# A minibinder on the sheet and loops of an ester cyclase

A histidine stands on a β-strand of this ester cyclase from Ktedonobacter, offering a ring that can both donate and accept hydrogen bonds. Around it lie nonpolar sheet residues, polar loops and a helix bearing phenylalanines. A 78-residue minibinder was mutated against this site, each step starting from the running best. All structures and outcomes here came from computation, and none was measured.

Target sequence: MAMREETNKAIIRLLMEQWNKKDLEAFFDGFASECVFRVVQSYDSPLTRDDFKNLMSTASAAFPDMIITVEHEMAEGDHVAIRVLNYGTHTGDQWEGIPATYKQVAYREMVTFRLNTEGKIVEWIYHPDLFTLFQQLSLKNESAS

Starting binder: MTKEEKYKEFKNSGKPVLIVEDNEEVMEGLGEAVFKHGGDIEKALDDMPPFIELYPFDTKEEMIKFRREFFLKRAEES

Predicted starting complex, target first:
Amino acid sequence: MAMREETNKAIIRLLMEQWNKKDLEAFFDGFASECVFRVVQSYDSPLTRDDFKNLMSTASAAFPDMIITVEHEMAEGDHVAIRVLNYGTHTGDQWEGIPATYKQVAYREMVTFRLNTEGKIVEWIYHPDLFTLFQQLSLKNESAS
Amino acid sequence: MTKEEKYKEFKNSGKPVLIVEDNEEVMEGLGEAVFKHGGDIEKALDDMPPFIELYPFDTKEEMIKFRREFFLKRAEES
Repeated sequence: MAMREETNKAIIRLLMEQWNKKDLEAFFDGFASECVFRVVQSYDSPLTRDDFKNLMSTASAAFPDMIITVEHEMAEGDHVAIRVLNYGTHTGDQWEGIPATYKQVAYREMVTFRLNTEGKIVEWIYHPDLFTLFQQLSLKNESAS
Repeated sequence: MTKEEKYKEFKNSGKPVLIVEDNEEVMEGLGEAVFKHGGDIEKALDDMPPFIELYPFDTKEEMIKFRREFFLKRAEES
């Protein structure tokens, strides 16, 4: 149990490194074919795998300089939970229907993962701080310089 | 009716449901409850105070549009 928990945490740390290096092929390979993808705010409407890939790809396109920093992690049984800080600038494509704002964003997310015995992710539950993100994107173009 | 019972009723109707958290305290609380219950949102909602709002919609597209407009409006008001 404890060895599996430490192994699972290391797997998730590697997954975050793959994302930050923009190695999307390796990143998506970490997820089992049967993985369920949920956003807490719309929990009953899970994402398809294609929806998930589009979500991650459009975030990368909207915030090409975005870096995820893991601030806290914990594991229990076959679950890993992380709190991350996303930091980047909205210089790219539209995000949630909002054209590039050129605003810097720094917002937190909680993410939980369930891993199978092969170390592949079978459940991804995403809880972004949407209030902070949308607040930062909606500031007037006269932001402090 | 509890948040779990209301969510279940909306879920059983087959309509999309949006969970709305309109401050950081409620958002953090729901996140911790979801983690505590291993991703079981129905049990997590039952732990929450009555401040969390549940919005059923006829379609997923209507829900997504509402979510975007709601958060943009809240951000403009703060």

Residues belong to the binder unless marked as the target's.

## The loop around target Q41 and the neighboring helix

The first step, L18F, G38D and I41T, gave a predicted loss. Strand residue L18 had rested against target Q41, and helical I41 against target Y43. The variant could not be placed reliably, but threonine probably offered that tyrosine too little nonpolar surface.

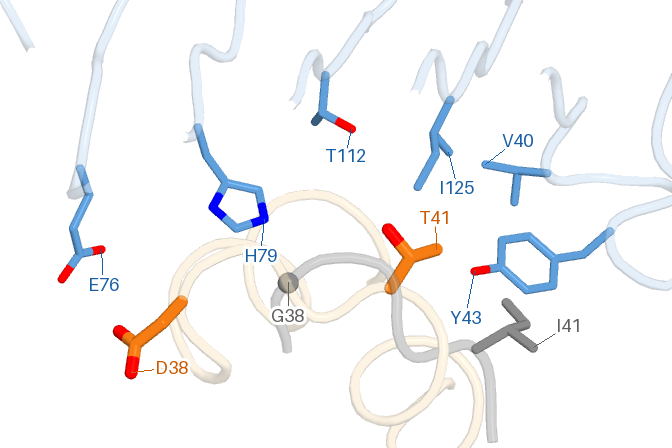
I41T and G38D on the earlier pose near target Y43 and H79, with old side chains gray, new ones orange and target residues blue. In every panel, a dashed line is a polar contact in that particular model; the text goes by what most predictions agree on, which may be fewer bonds.

M63R with R74K produced a large predicted gain and became the running best. In the fourth helix, M63 had merely touched target S42. Arginine kept that contact, formed a salt bridge with target D44 and hydrogen-bonded to target S45, while the V17 backbone also bonded to target D44. K74 lay against target F131 as R74 had. A long cationic side chain suits this acidic, hydroxyl-rich loop, making R63 the likelier contributor.

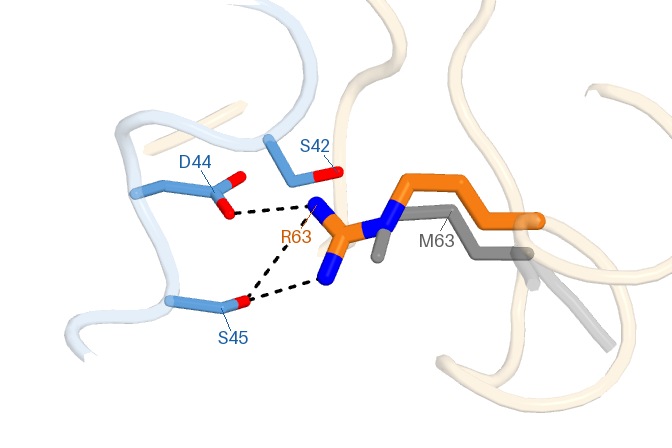
M63R beside target S42, D44 and S45.

A large predicted loss followed R63M, R67K and F71Y. Methionine gave up the bonds to target D44 and S45, and K67 lost the salt bridge to target E96. Y71 kept the contacts with target L130, F131 and F134, so the missing polar bonds seemed the better explanation.

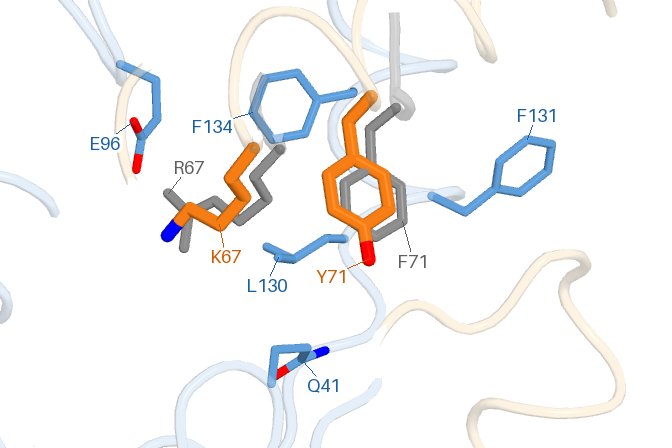
F71Y and R67K near target E96, L130, F131 and F134.

V17R, R63N and F71L also brought a large predicted loss, with no dependable pose. Asparagine is short and neutral and could not replace the R63 salt bridge, while leucine would cover less of the target's nonpolar helix than F71.

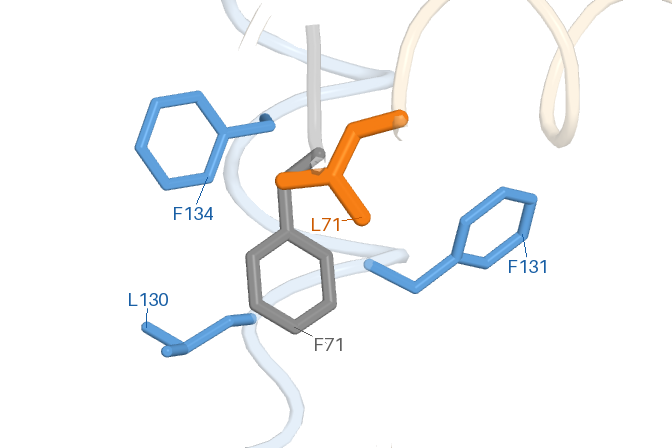
F71L on the earlier pose, facing target L130, F131 and F134.

For I19M, E21F and R63M, the predicted loss was large and the binding mode unresolved. I19 had paired its backbone with target Q41, and loop residue E21 had hydrogen-bonded to target H127. Phenylalanine could not make that bond, and the arginine at 63 was again absent.

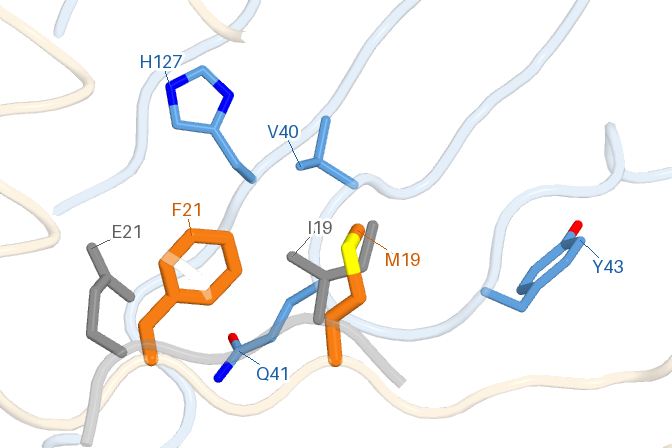
I19M and E21F near target Q41 and H127.

Y7L, G38Q and A75D led to a large predicted loss. Y7 had only grazed the target, but the G38 backbone had bonded to target H79, and A75 had sat against target Q135. No clear pose emerged. Glutamine may have strained the glycine's loop, or aspartate may have put charge too near the target's nonpolar helix.

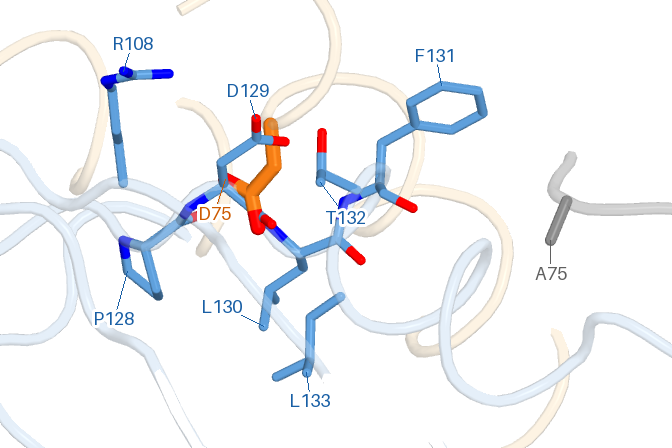
A75D on the earlier pose, with target L130, F131 and T132.

## The sheet face and its borders

The step combining F35G, I41W and F71L ended in a large predicted loss, leaving the binder's placement uncertain. F35, in the second helix, had covered target M74, A81, M110 and T112, which glycine could not do. Tryptophan may also have crowded target Y43, and position 71 lost its ring.

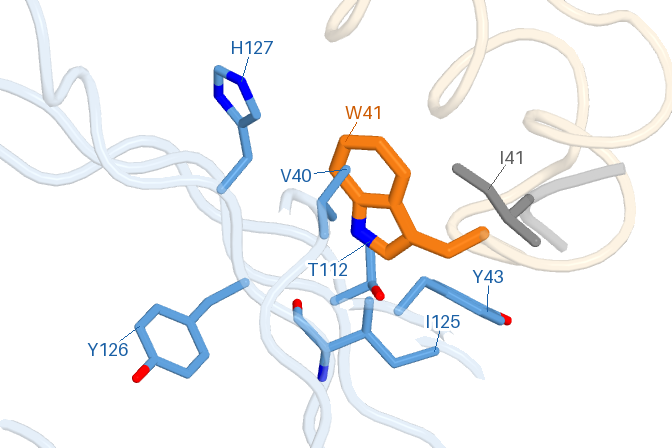
I41W on the earlier pose, near target V40, Y43 and I125.

V17I, N23S and F71Y yielded a predicted gain and were carried forward. I17 kept the backbone bond to target D44 and added side-chain contact, while position 23 stayed clear of the target. Y71 held the same nonpolar patch as phenylalanine, suggesting that it had not caused the earlier loss in which it appeared.

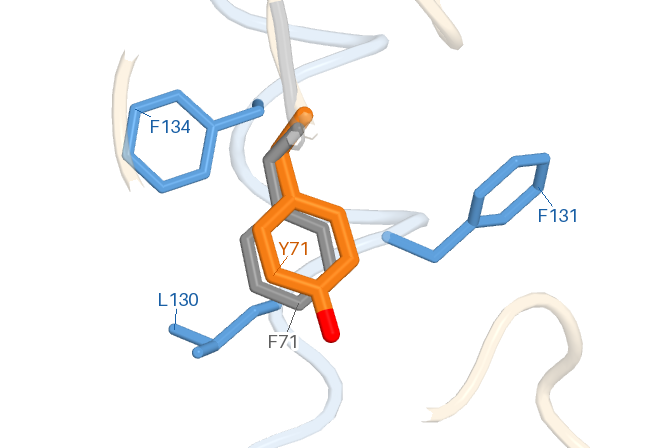
F71Y against target L130, F131 and F134.

With E24I, D40I and R63A came a large predicted loss and no trustworthy pose. E24, in the second helix, had formed a salt bridge with target R108, despite lying near the like-charged target D129. D40 had been peripheral. The step removed the charged partners of both target R108 and D44, so their costs could not be separated.

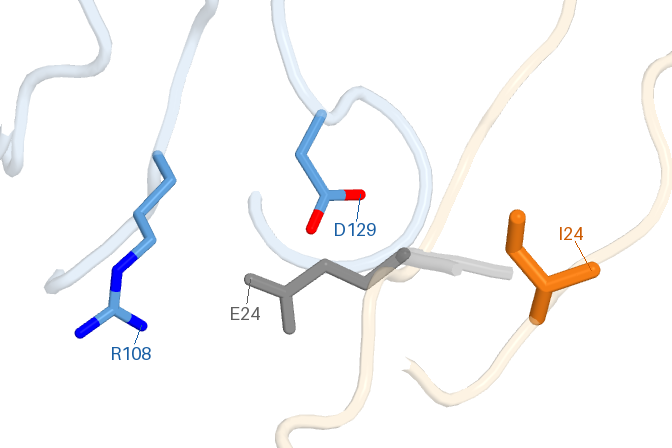
E24I on the earlier pose, beside target R108 and D129.

P16H, V34I and F70Y made a predicted gain, updating the running best. V34 had touched target I125, and isoleucine, one carbon larger, reached target V40 as well. H16 remained marginal and Y70 made no lasting contact, so fuller nonpolar packing at 34 was a plausible cause.

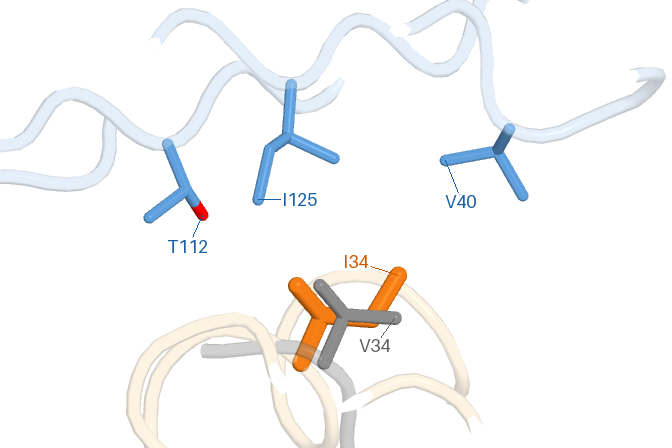
V34I among target V40, T112 and I125.

## The binder's strand and fourth helix

H16Y, L18H and A75Y resulted in a predicted loss. Position 16 stayed marginal, and H18 added a hydrogen bond to the backbone of target Q41. Y75 exchanged target Q135 for S138, while S78 lost its bond to target Q135 and R68 its packing against target E96. The bulky ring may have displaced the helix end.

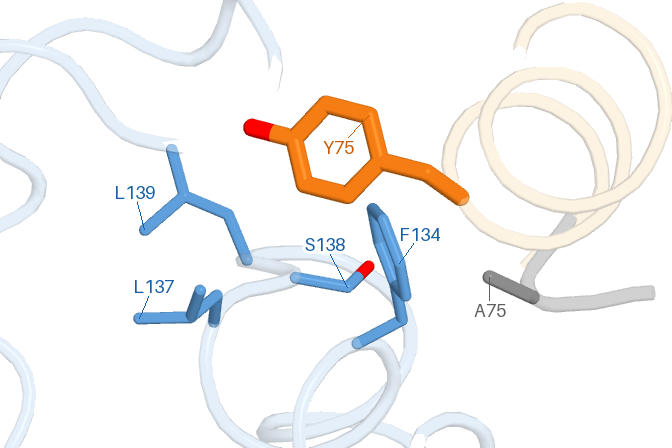
A75Y near target F134 and S138, with the old binder overlaid on the new pose.

The predicted loss from Y7R, R68K and L72K was large. R68 had engaged both the side chain and backbone of target E96, and L72 had leaned on target F134. The variant lacked a settled pose, but lysine has fewer hydrogen-bond donors than arginine and is a poor substitute for leucine on a nonpolar patch.

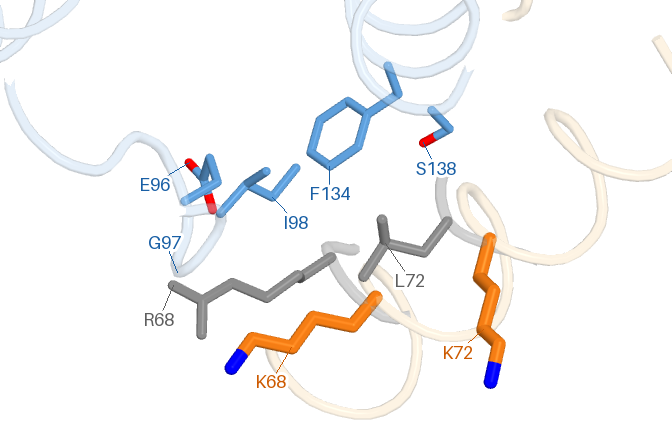
R68K and L72K on the earlier pose, near target E96, I98 and F134.

Next came I17Y, E21S and E28H, a large predicted loss. Y17 reached target Y43 as well as D44, and H28 touched target M110 as well as R83. However, E21 had hydrogen-bonded to target Q41 and H127, whereas the short serine only brushed the histidine. Those missing bonds probably outweighed the added contacts.

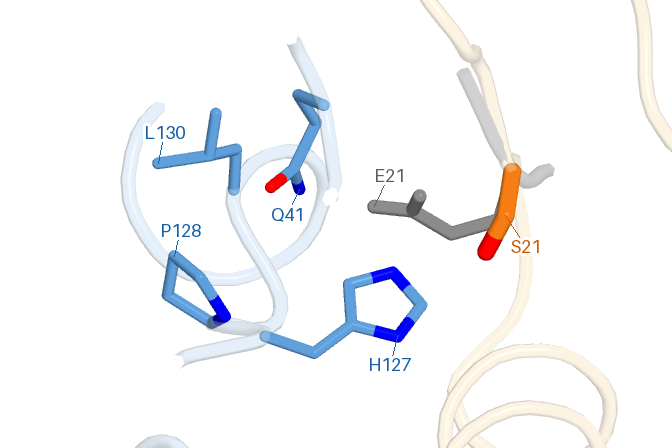
E21S near target Q41 and H127.

F66A and R67M left the prediction essentially unchanged and were not kept. Position 66 made no steady contact in either form. M67 still touched target L130 but lost the salt bridge to target E96, which thus seemed dispensable, perhaps because R68 also paired with that glutamate.

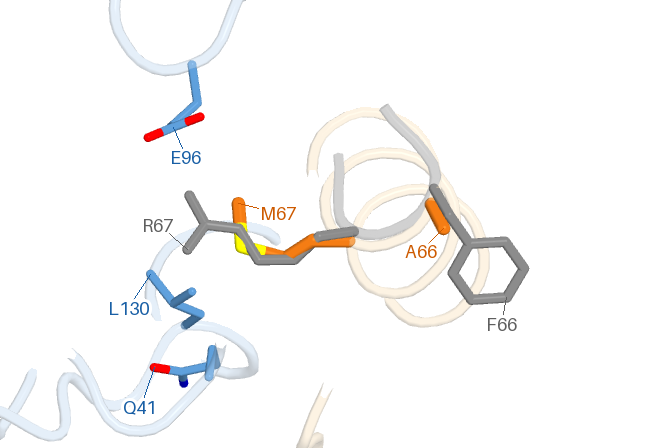
R67M and F66A with target Q41, E96 and L130.

## The second helix and flanking contacts

E28D with E32M registered neither gain nor loss in the prediction, so the running best stood. D28 turned a simple contact with target R83 into a salt bridge, and M32 settled against target M74 and M110, where glutamate had hardly reached. Why these additions did not help was unclear.

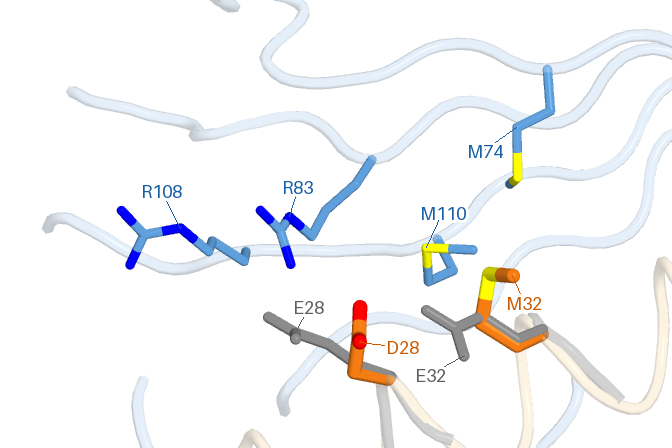
E28D and E32M beside target M74, R83 and M110.

I19T, F35V and Y71W incurred a large predicted loss, with no credible pose. I19 had lain against target Q41, and F35 had spanned the sheet around target M74, H79 and A81. Both replacements were smaller, while tryptophan may have been too large for the Y71 site.

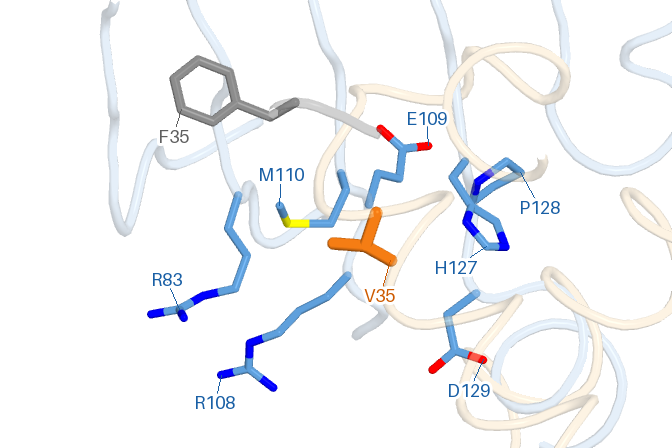
F35V on the earlier pose, with target R83, M110 and H127.

E4R, G31H and P49G delivered a predicted gain and were adopted. Positions 4 and 49 had no steady target contact before or after. G31 had scarcely met the sheet, whereas histidine fitted against target M110, V111, I125 and H127 and hydrogen-bonded to target T112 and H127. Filling this gap with a polar ring was the likeliest source of the gain.

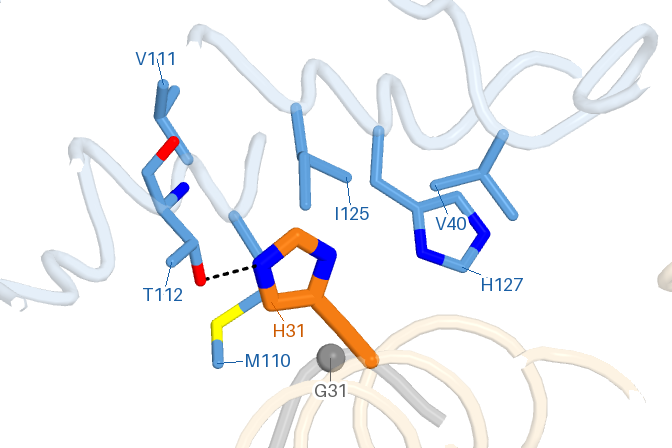
G31H among target M110, V111, T112, I125 and H127.

D22P, K60R and L72H gave a predicted loss. R60 made a salt bridge with target D51, but loop residue 22 lost contact with target F131, and H72 only skimmed target F134, where leucine had nestled. E24 also lost packing against target R108. The added charge pair apparently did not compensate.

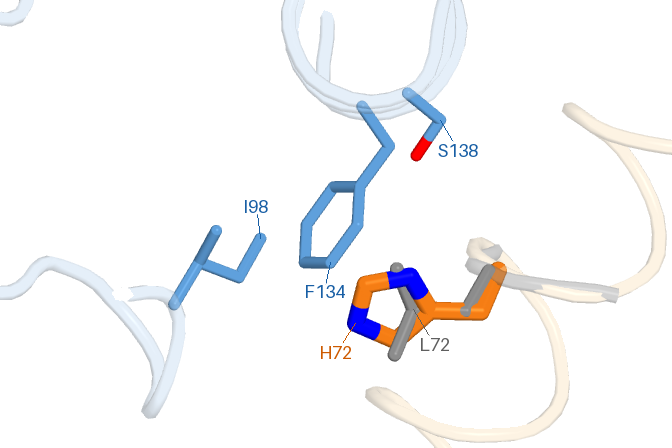
L72H near target I98, F134 and S138.

## What the target wants

The best design overall came from the E4R, G31H and P49G step and also retained M63R, R74K, V17I, N23S, F71Y, P16H, V34I and F70Y. It showed a large predicted gain over the start, with a confidently modelled interface.

Final binder: MTKREKYKEFKNSGKHILIVEDSEEVMEGLHEAIFKHGGDIEKALDDMGPFIELYPFDTKEERIKFRREYYLKKAEES

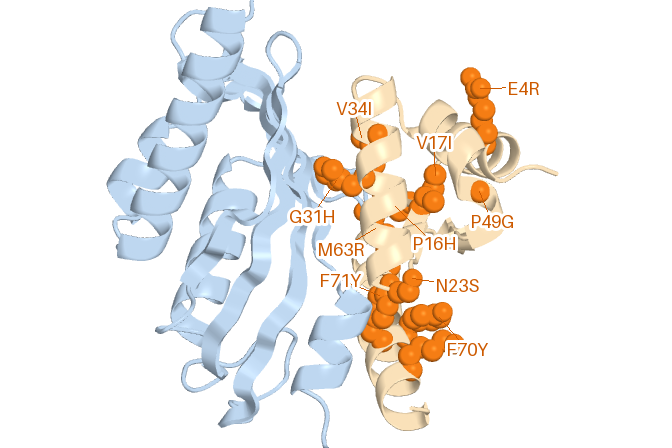
The final complex, with the target pale blue, the binder pale orange and side chains that differ from the start as orange spheres.

Because mutations came in groups, the role of each position remains an inference. At the target's polar loop, the predictions favor arginine at 63 for target D44 and S45, and a strand whose I17 and I19 backbones bond to target D44 and Q41. They also favor glutamate at 21, long enough to reach target Q41 and H127, and the charge pairs of E24 with target R108 and R68 with target E96.

On the sheet, they favor a hydrogen-bonding histidine at 31, isoleucine at 34 and phenylalanine at 35, with I41 against target Y43 nearby. The target's nonpolar helix appears to want phenylalanine or tyrosine at 71, leucine at 72 and a small neutral residue at 75.

The predictions argue against replacing R63, shortening E21, shrinking F35, putting polar side chains at 72, or adding bulk or charge at 75. New salt bridges from positions 28 and 60 brought no predicted gain in the combinations tried.